# Exploring an antibody interface on DsrE

The target was the sulfur reduction protein DsrE from Flavobacteriia, possibly a single domain of it, and the binder was an antibody Fv.

Target sequence: MKQLLFLLILTSSLISNAQKKITKMGPILPNYGKVFQVENPDLILQTDKEYKVIFDIYTDRSKGKKINPLLTTVARFLNMHAQQGVPAENMKVVVIMHGAATQSVLNNDAYKKQFHTENPNKDIIHALKGVGVELFVCGQSYLAHEFNPADKSKDVKMALSALTALVYYQSEGYQLITFN

Starting Fv: VH: EVQLQQSGPELVQPGASVKISCKTSGYPFTVYIMHWVKQSHGKSLEWIGGINVSNGKASYKQSFKDKATLTVDKSSSTAYMELNSLTSEDSAVYYCATSMSKYWGQGTLVTVSA VL: DILLTQSPAILSVSPGERVSFSCRASQSISDKLHWFQQRINGSPRLLIEYASSLASGIPSRFSGSGSGTDFTLTINSVESEDIADYYCQQFYGRLKTFGSGTKLEIK

Co-folded model of the target and the binder:
């Protein structure tokens, strides 16, 4: 009994250390976007190339209760490619939120009034804006949810629609990313 | 605390070369391009070039392509700019700046005496 | 090259006045513009990042607005310590550029 419990405690500690060595936060966003270390990937990344991407986010598996994993994916994109030597300046990132992700763009006071909890995405949205990510909400989705324009976070811009943002940025050479 | 500490003032003869250092700490050195900026007395800021610290590849404004050489030493977190074939037009304060120009060095005065 | 045109060259105002600085880009640069303050004999100091975000440690009397080609820096109540040159910088392209600057003078 005591030796088995001791062995379970030792194996738990070893597993915890392996997980810390396998993943790394940062360097662009130190509090978001853990990245596994991949040894010798076959796809060779050009570190001097400009990468333009637009993330189309319209689902939220957390249903507004926790950070939307797709917003974490945006943070992971920045961190993982910076870890591989892509300068932050070579990544131009846009996010368009609509559908089930629309409520994430409410300021915290409005979110608390509507849903009776803190907006779980307020801090990751602010952090993403702080490193130069351009964040938009679909105006059609925002109004269809009957949200007041004055209740939108200052960190998020209003697009006419998600369709507008997707067409516009792809026409400007942005690559579409969607994991919804 | 982020710090960009530049080497001290240089008084040099025409035709000589000078190498300015920019030692960094407190931020992820390889994540951001290191930029170099010229400011002649009483004039605006002029971008010289930038270096991708991860691979050592530099880009230059065309007017500085044959004037400046940018290098880095990752092991010491130090960036360098060498200015060659100095003339009186090269007399200026030179800055290093990084993190999309969020952080700046204190400047290095270069004086090319006649 | 992306040209940044700052106007006016000189602003002369009284303490407590609201003042605005203009920066116009020769092509769209999205929100990829910073504003800097440079006091005499000082290094450039970041005021506004990404056109509209107040930099850490900067007083709330400073604000920025604009996107695309037209950008504005505003001081809502000028103080004597704000005597300086003000520059915009774009980092949209690989070749970075600065505006020519606007000098702020206090009457």
């Amino acid at each position: 009994m005591k030796q088995l419990l001791f062995l379970l405690i030792l194996t738990s500690s070893l597993i915890s250390n392996a997980q810390k060595k396998i993943t790394k936060m940062g360097p662009i966003l130190p509090n978001y976007g853990k990245v596994f270390q991949v040894e010798n990937p076959d796809l060779i990344l050009q570190t001097d190339k400009e990468y333009k991407v637009i993330f189309d986010i319209y689902t939220d598996r957390s249903k507004g209760k926790k950070i939307n994993p797709l917003l974490t994916t945006v943070a992971r994109f920045l961190n993982m490619h910076a870890q591989q030597g892509v300068p932050a300046e070579n990544m131009k990132v846009v996010v368009i939120m609509h559908g089930a992700a629309t409520q994430s763009v409410l300021n915290n006071d409005a979110y608390k009034k509507q849903f009776h909890t803190e907006n779980p995405n307020k801090d990751i949205i602010h952090a993403l804006k702080g490193v130069g990510v351009e964040l938009f909400v679909c105006g059609q989705s925002y109004l269809a949810h009957e949200f007041n324009p004055a209740d939108k976070s200052k960190d998020v811009k209003m697009a006419l629609s998600a369709l507008t943002a997707l067409v516009y940025y792809q026409s400007e050479g942005y690559q579409l990313i969607t994991f919804n | 605390e982020v710090q960009l500490q530049q080497s001290g003032p240089e008084l040099v003869q025409p035709g000589a070369s000078v190498k300015i250092s920019c030692k960094t700490s407190g931020y992820p050195f390889t994540v951001y391009i290191m930029h170099w900026v010229k400011q002649s007395h009483g004039k605006s800021l002029e971008w010289i070039g930038g270096i991708n610290v991860s691979n050592g590849k530099a880009s230059y404004k065309q007017s500085f392509k044959d004037k400046a050489t940018l290098t880095v030493d990752k092991s010491s977190s130090t960036a360098y700019m060498e200015l060659n074939s100095l003339t009186s037009e090269d007399s200026a304060v030179y800055y290093c700046a990084t993190s999309m120009s969020k952080y700046w060095g204190q400047g290095t005065l270069v004086t090319v005496s006649a | 090259d992306i040209l940044l045109t700052q106007s006016p060259a000189i602003l002369s105002v009284s303490p407590g006045e609201r003042v605005s600085f203009s920066c116009r880009a020769s092509q769209s640069i999205s929100d990829k513009l910073h504003w800097f303050q440079q006091r005499i004999n000082g290094s450039p100091r970041l005021l506004i990042e990404y056109a509209s975000s107040l930099a850490s440690g900067i007083p709330s009397r400073f604000s920025g607005s604009g996107s695309g080609t037209d950008f504005t820096l505003t001081i809502n109540s000028v103080e004597s310590e704000d005597i300086a040159d003000y520059y915009c910088q774009q980092f949209y392209g690989r070749l970075k550029t600065f505006g020519s600057g606007t000098k702020l003078e206090i009457k």

The site had two patches. The heavy chain covered target P27, I28, T47, D48 and the stretch from G85 to N90, while the light chain lay against target K129 to E134. Numbering runs sequentially along each chain rather than following an antibody scheme. All structures and binding effects here were computed, and none was measured.

## Variant 1

Under heavy-chain I to T at position 33, with light-chain Y to T at 50 and R to L at 94, predicted binding was far worse. No reliable pose emerged. Heavy-chain I33 had rested on target P87 and E89, and light-chain Y50 on target V131 and G132, so shrinking both may have removed support from each patch.

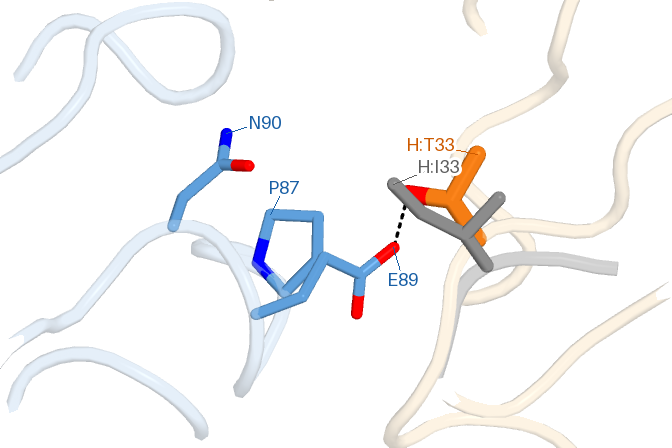
Heavy-chain I to T at 33 near target P87, E89 and N90, with the old side chain gray, the new one orange and target residues blue. The close-ups each come from a single predicted structure, whose polar contacts are dashed; the description keeps to bonds found in a majority of the models.

## Variant 2

Relative to the running best, heavy-chain N to T at 52, with light-chain D to H at 31, S to W at 52 and R to K at 94, probably bound far worse. The model could not place it confidently. Heavy-chain N52 had hydrogen-bonded to target D48, a reach that the shorter threonine might not manage.

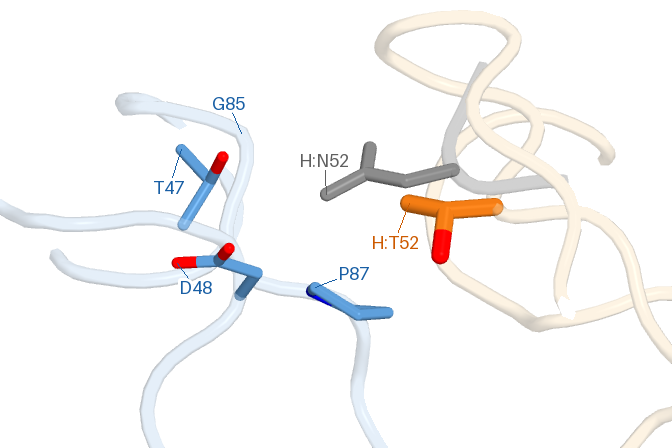
Heavy-chain N to T at 52 near target T47, D48, G85 and P87.

## Variant 3

Due to heavy-chain N to S at 55 and M to F at 100, with light-chain S to V at 52, the predicted interaction was reinforced. Heavy-chain S55 kept the hydrogen bond to target D48 but lost the one to T47, and light-chain V52 only grazed target K129. Heavy-chain F100 sat on target A88 and E89 as methionine had, perhaps more snugly with its rigid ring, though no swap was tested alone. This became the running best.

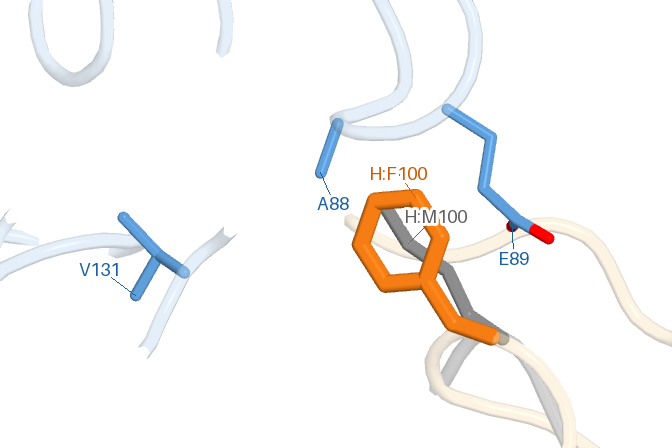
Heavy-chain M to F at 100 near target A88, E89 and V131.

## Variant 4

Assuming the binder acquired heavy-chain K to R at 57, with light-chain Y to F at 50 and S to E at 53, the complex was expected to be about as stable as before. Heavy-chain R57 still leaned on target D48, and light-chain F50 kept target G132 but lost V131. Light-chain E53 gave up a hydrogen bond to target K129 and approached the like-charged D155, at no evident net cost. The swaps were not kept.

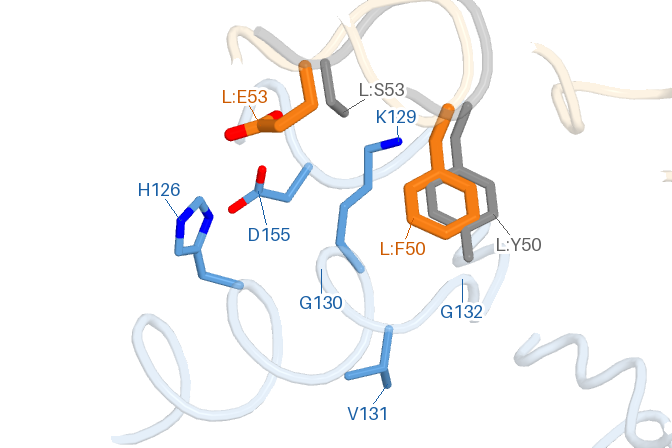
Light-chain Y to F at 50 and S to E at 53 near target K129, V131, G132 and D155.

## Variant 5

Heavy-chain V to I at 31, Y to D at 32, S to R at 55 and F to L at 100 together looked like a large step backward in the predictions. The pose became uncertain. Heavy-chain Y32 and F100 had both covered target A88, and a methyl group next to acidic E89 would seem a poor neighbor for aspartate.

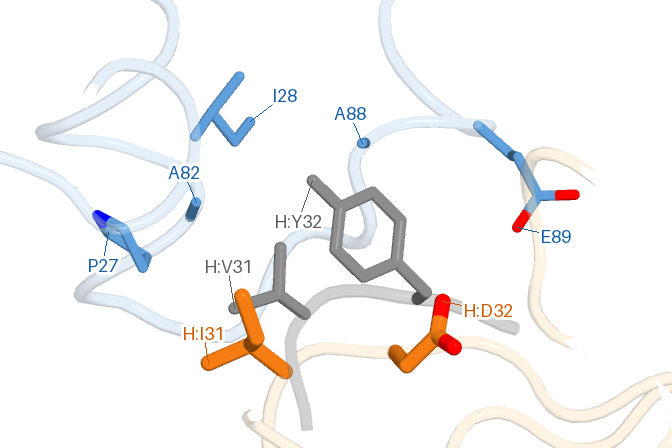
Heavy-chain V to I at 31 and Y to D at 32, laid onto the earlier pose near target P27, I28, A88 and E89.

## Variant 6

With heavy-chain S to R at 54 and K to R at 57, plus light-chain V to K at 52, predicted binding went down sharply. Heavy-chain R54 gained a hydrogen bond to the target Q83 backbone and R57 a salt bridge to target D48, while light-chain K52 made no lasting contact. Those contacts did not explain the drop.

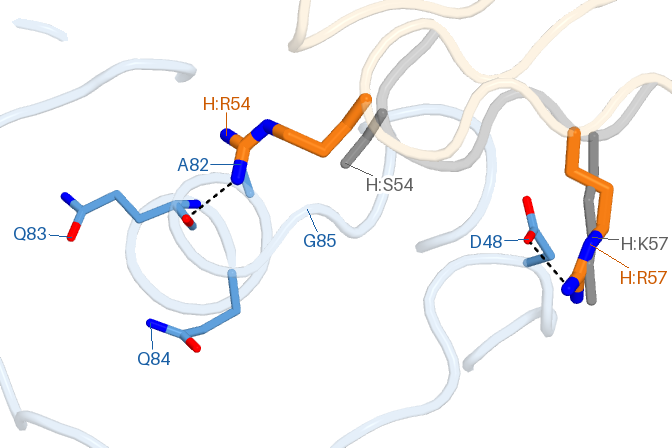
Heavy-chain S to R at 54 and K to R at 57 near target D48, Q83 and G85.

## Variant 7

Under heavy-chain Y to F at 32 and I to H at 33, with light-chain G to S at 93 and R to K at 94, predicted binding was better. Heavy-chain F32 stayed on target A88. Heavy-chain H33 preserved the packing on target P87 and E89 and traded a backbone hydrogen bond to E89 for a bond to N90; an imidazole can both pack and hydrogen-bond. Neither new light-chain residue made steady contact.

The pose also shifted, and heavy-chain S54 regained a bond to the target G85 backbone, so the credit could not be assigned to one swap. This became the running best.

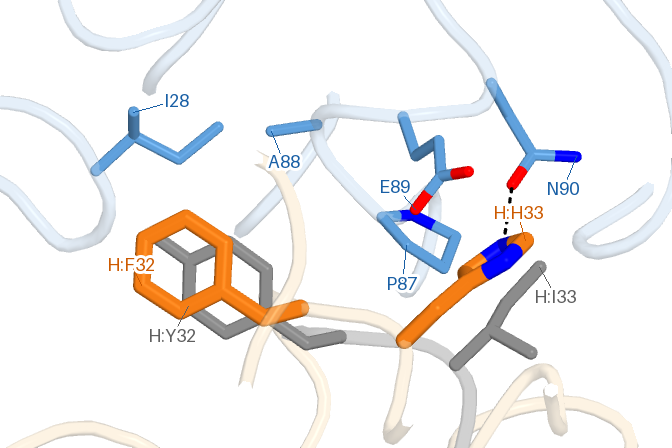
Heavy-chain I to H at 33 and Y to F at 32 near target P87, A88, E89 and N90.

## Variant 8

Relative to the running best, heavy-chain P to I at 28, H to Y at 33 and S to N at 55, with light-chain V to D at 52, probably bound far worse. Heavy-chain Y33 still bonded to target N90, and light-chain D52 formed a salt bridge with target K129. However, heavy-chain N55 bonded to target T47 instead of D48, and heavy-chain F100 lost its contact with target G132. The fit may have loosened across both patches.

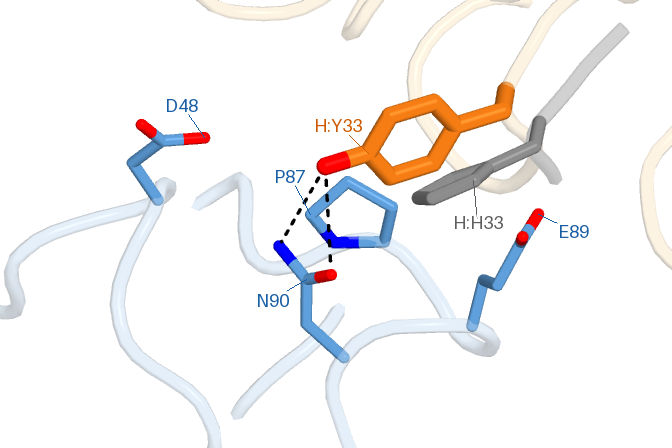
Heavy-chain H to Y at 33 near target D48, P87, E89 and N90.

## Variant 9

Due to heavy-chain S to A at 54, S to T at 55 and F to V at 100, with light-chain L to P at 54, the predicted interaction was badly undermined. No dependable placement was found. Alanine lacks serine's hydroxyl for bonding near target G85, and valine was probably too small to span target A88, E89, V131 and G132 as heavy-chain F100 now did.

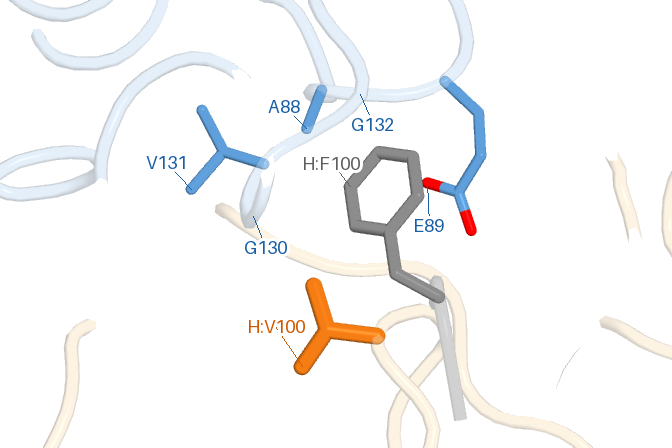
Heavy-chain F to V at 100 near target A88, E89, V131 and G132.

## Variant 10

Assuming heavy-chain F to V at 32 and S to Y at 54, with light-chain Y to T at 50 and S to F at 56, the complex was expected to be far less stable. Its geometry was left unresolved. The swaps removed rings from target A88 and K129 and put bulky ones where serines had bonded to target G85 and H126, any of which could have spoiled the fit.

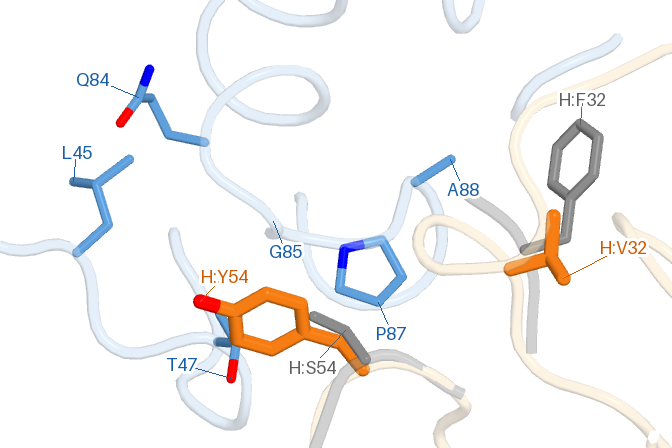
Heavy-chain S to Y at 54 and F to V at 32, laid onto the earlier pose near target G85, P87 and A88.

## Variant 11

Heavy-chain F to M at 32, with light-chain E to D at 49, Y to F at 50 and S to D at 53, looked like a major predicted setback. Heavy-chain M32 came off target A88. Light-chain D53 exchanged hydrogen bonds to target K154 and D155 for a salt bridge to K129, with its charge close to D155. Variant 4 had tolerated light-chain F50 and an acid at 53, so suspicion fell partly on heavy-chain M32, although the pose had since moved.

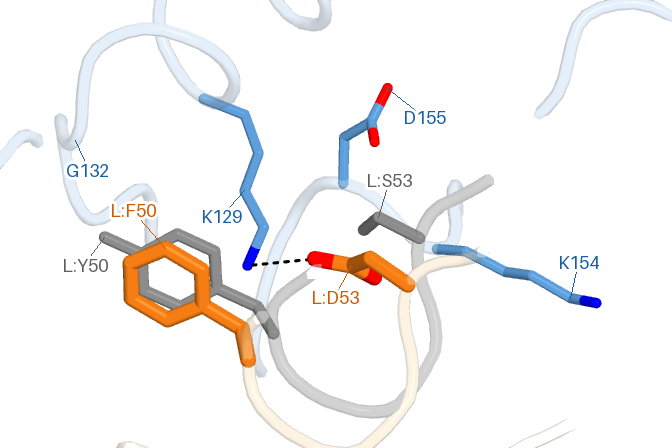
Light-chain S to D at 53 and Y to F at 50 near target K129, K154 and D155.

## Variant 12

With heavy-chain T to N at 30, H to G at 33 and F to I at 100, plus light-chain E to I at 49, predicted binding fell steeply. Heavy-chain G33 offered only a backbone bond to target E89, and I100 merely brushed target G130. Heavy-chain H35 and N52 also lost their bonds to target E89 and D48, respectively. Light-chain I49 settled against target K129, apparently too little to offset the hollowed center.

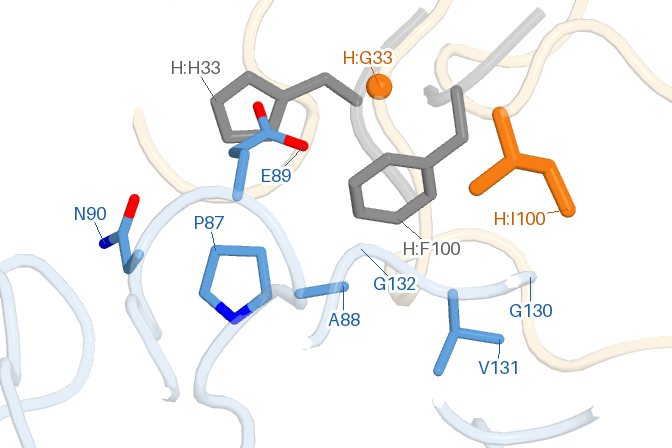
Heavy-chain F to I at 100 and H to G at 33 near target P87, A88, E89 and G130.

## Variant 13

Under heavy-chain F to N at 32 and F to L at 100, with light-chain E to N at 49, predicted binding was much worse. The model gave no trustworthy pose. Light-chain E49 had hardly engaged the target, so losing both rings over target A88 was the likelier cause.

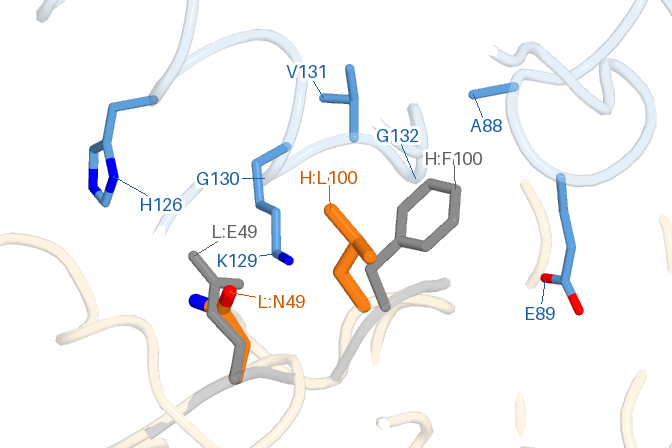
Heavy-chain F to L at 100 and light-chain E to N at 49, laid onto the earlier pose near target A88, E89, H126 and G130.

## Variant 14

Relative to the running best, heavy-chain P to G at 28 and V to F at 31, with light-chain Y to M at 50 and S to R at 53, probably bound far worse. Both new heavy-chain residues left target P27, and light-chain R53 turned from target K154 and D155 to H126. Heavy-chain H35 and S99 lost their hydrogen bonds to target E89, suggesting that changes at the rim had disturbed the center.

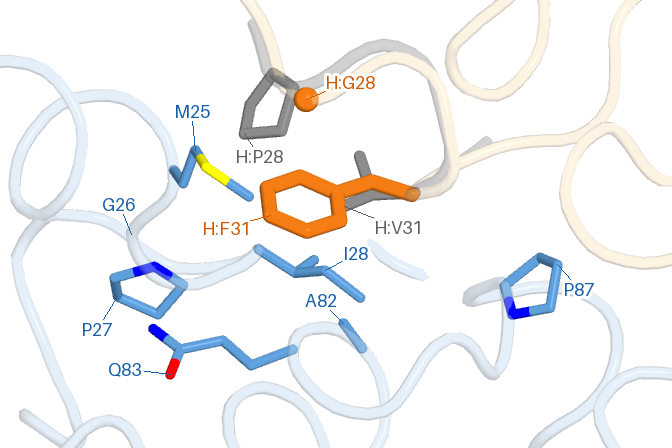
Heavy-chain V to F at 31 and P to G at 28 near target P27, I28 and A82.

## Variant 15

Due to heavy-chain H to M at 33, S to N at 54 and F to Y at 100, with light-chain E to Y at 49, the predicted interaction was severely undermined. No confident complex resulted. Methionine could not reproduce the heavy-chain H33 bond to target N90, and the hydroxyl of heavy-chain Y100 may have crowded the space near target V131.

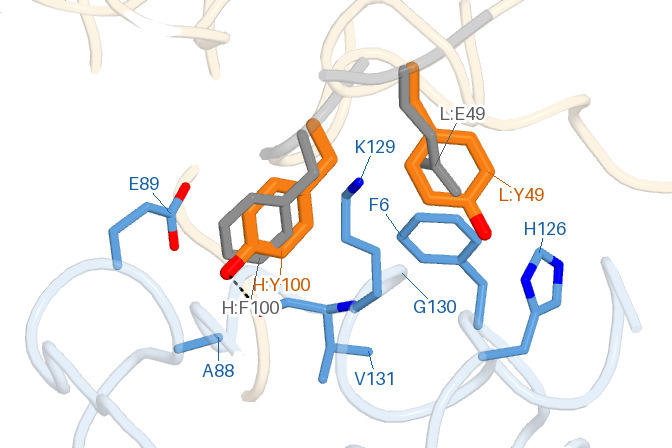
Heavy-chain F to Y at 100 and light-chain E to Y at 49 near target A88, E89, H126 and V131.

## The best design and what the target wants

Variant 7, which also carried the swaps of variant 3, was the overall best. It had a confidently modelled interface and was predicted to bind far better than the start.

Final Fv: VH: EVQLQQSGPELVQPGASVKISCKTSGYPFTVFHMHWVKQSHGKSLEWIGGINVSSGKASYKQSFKDKATLTVDKSSSTAYMELNSLTSEDSAVYYCATSFSKYWGQGTLVTVSA VL: DILLTQSPAILSVSPGERVSFSCRASQSISDKLHWFQQRINGSPRLLIEYAVSLASGIPSRFSGSGSGTDFTLTINSVESEDIADYYCQQFYSKLKTFGSGTKLEIK

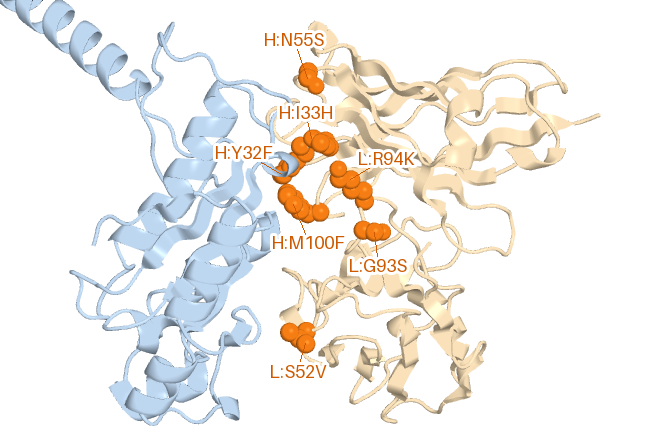
The final complex, with the target pale blue, the binder pale orange and side chains that differ from the start as orange spheres.

Since swaps always came in groups, the preferences are inferences. The predictions favored a center built around target P87 to N90: phenylalanines at heavy-chain 32 and 100 over A88, histidine at 33 reaching N90, and H35 and S99 hydrogen-bonding to E89. Around it they favored heavy-chain P28 and V31 on target P27, and compact polar residues at heavy-chain 52, 54 and 55 for target D48 and G85.

On the light chain, the favored arrangement put an aromatic ring at 50 against target K129, serines at 53 and 56 bonding to target D155 and H126, and D31 and K32 opposite target K157 and E134.

The predictions argued against losing the ring at heavy-chain 32, replacing F100 even with tyrosine, changing S54, or disturbing the bonds to target E89. New salt bridges at the rim never sufficed to improve a variant's predicted binding.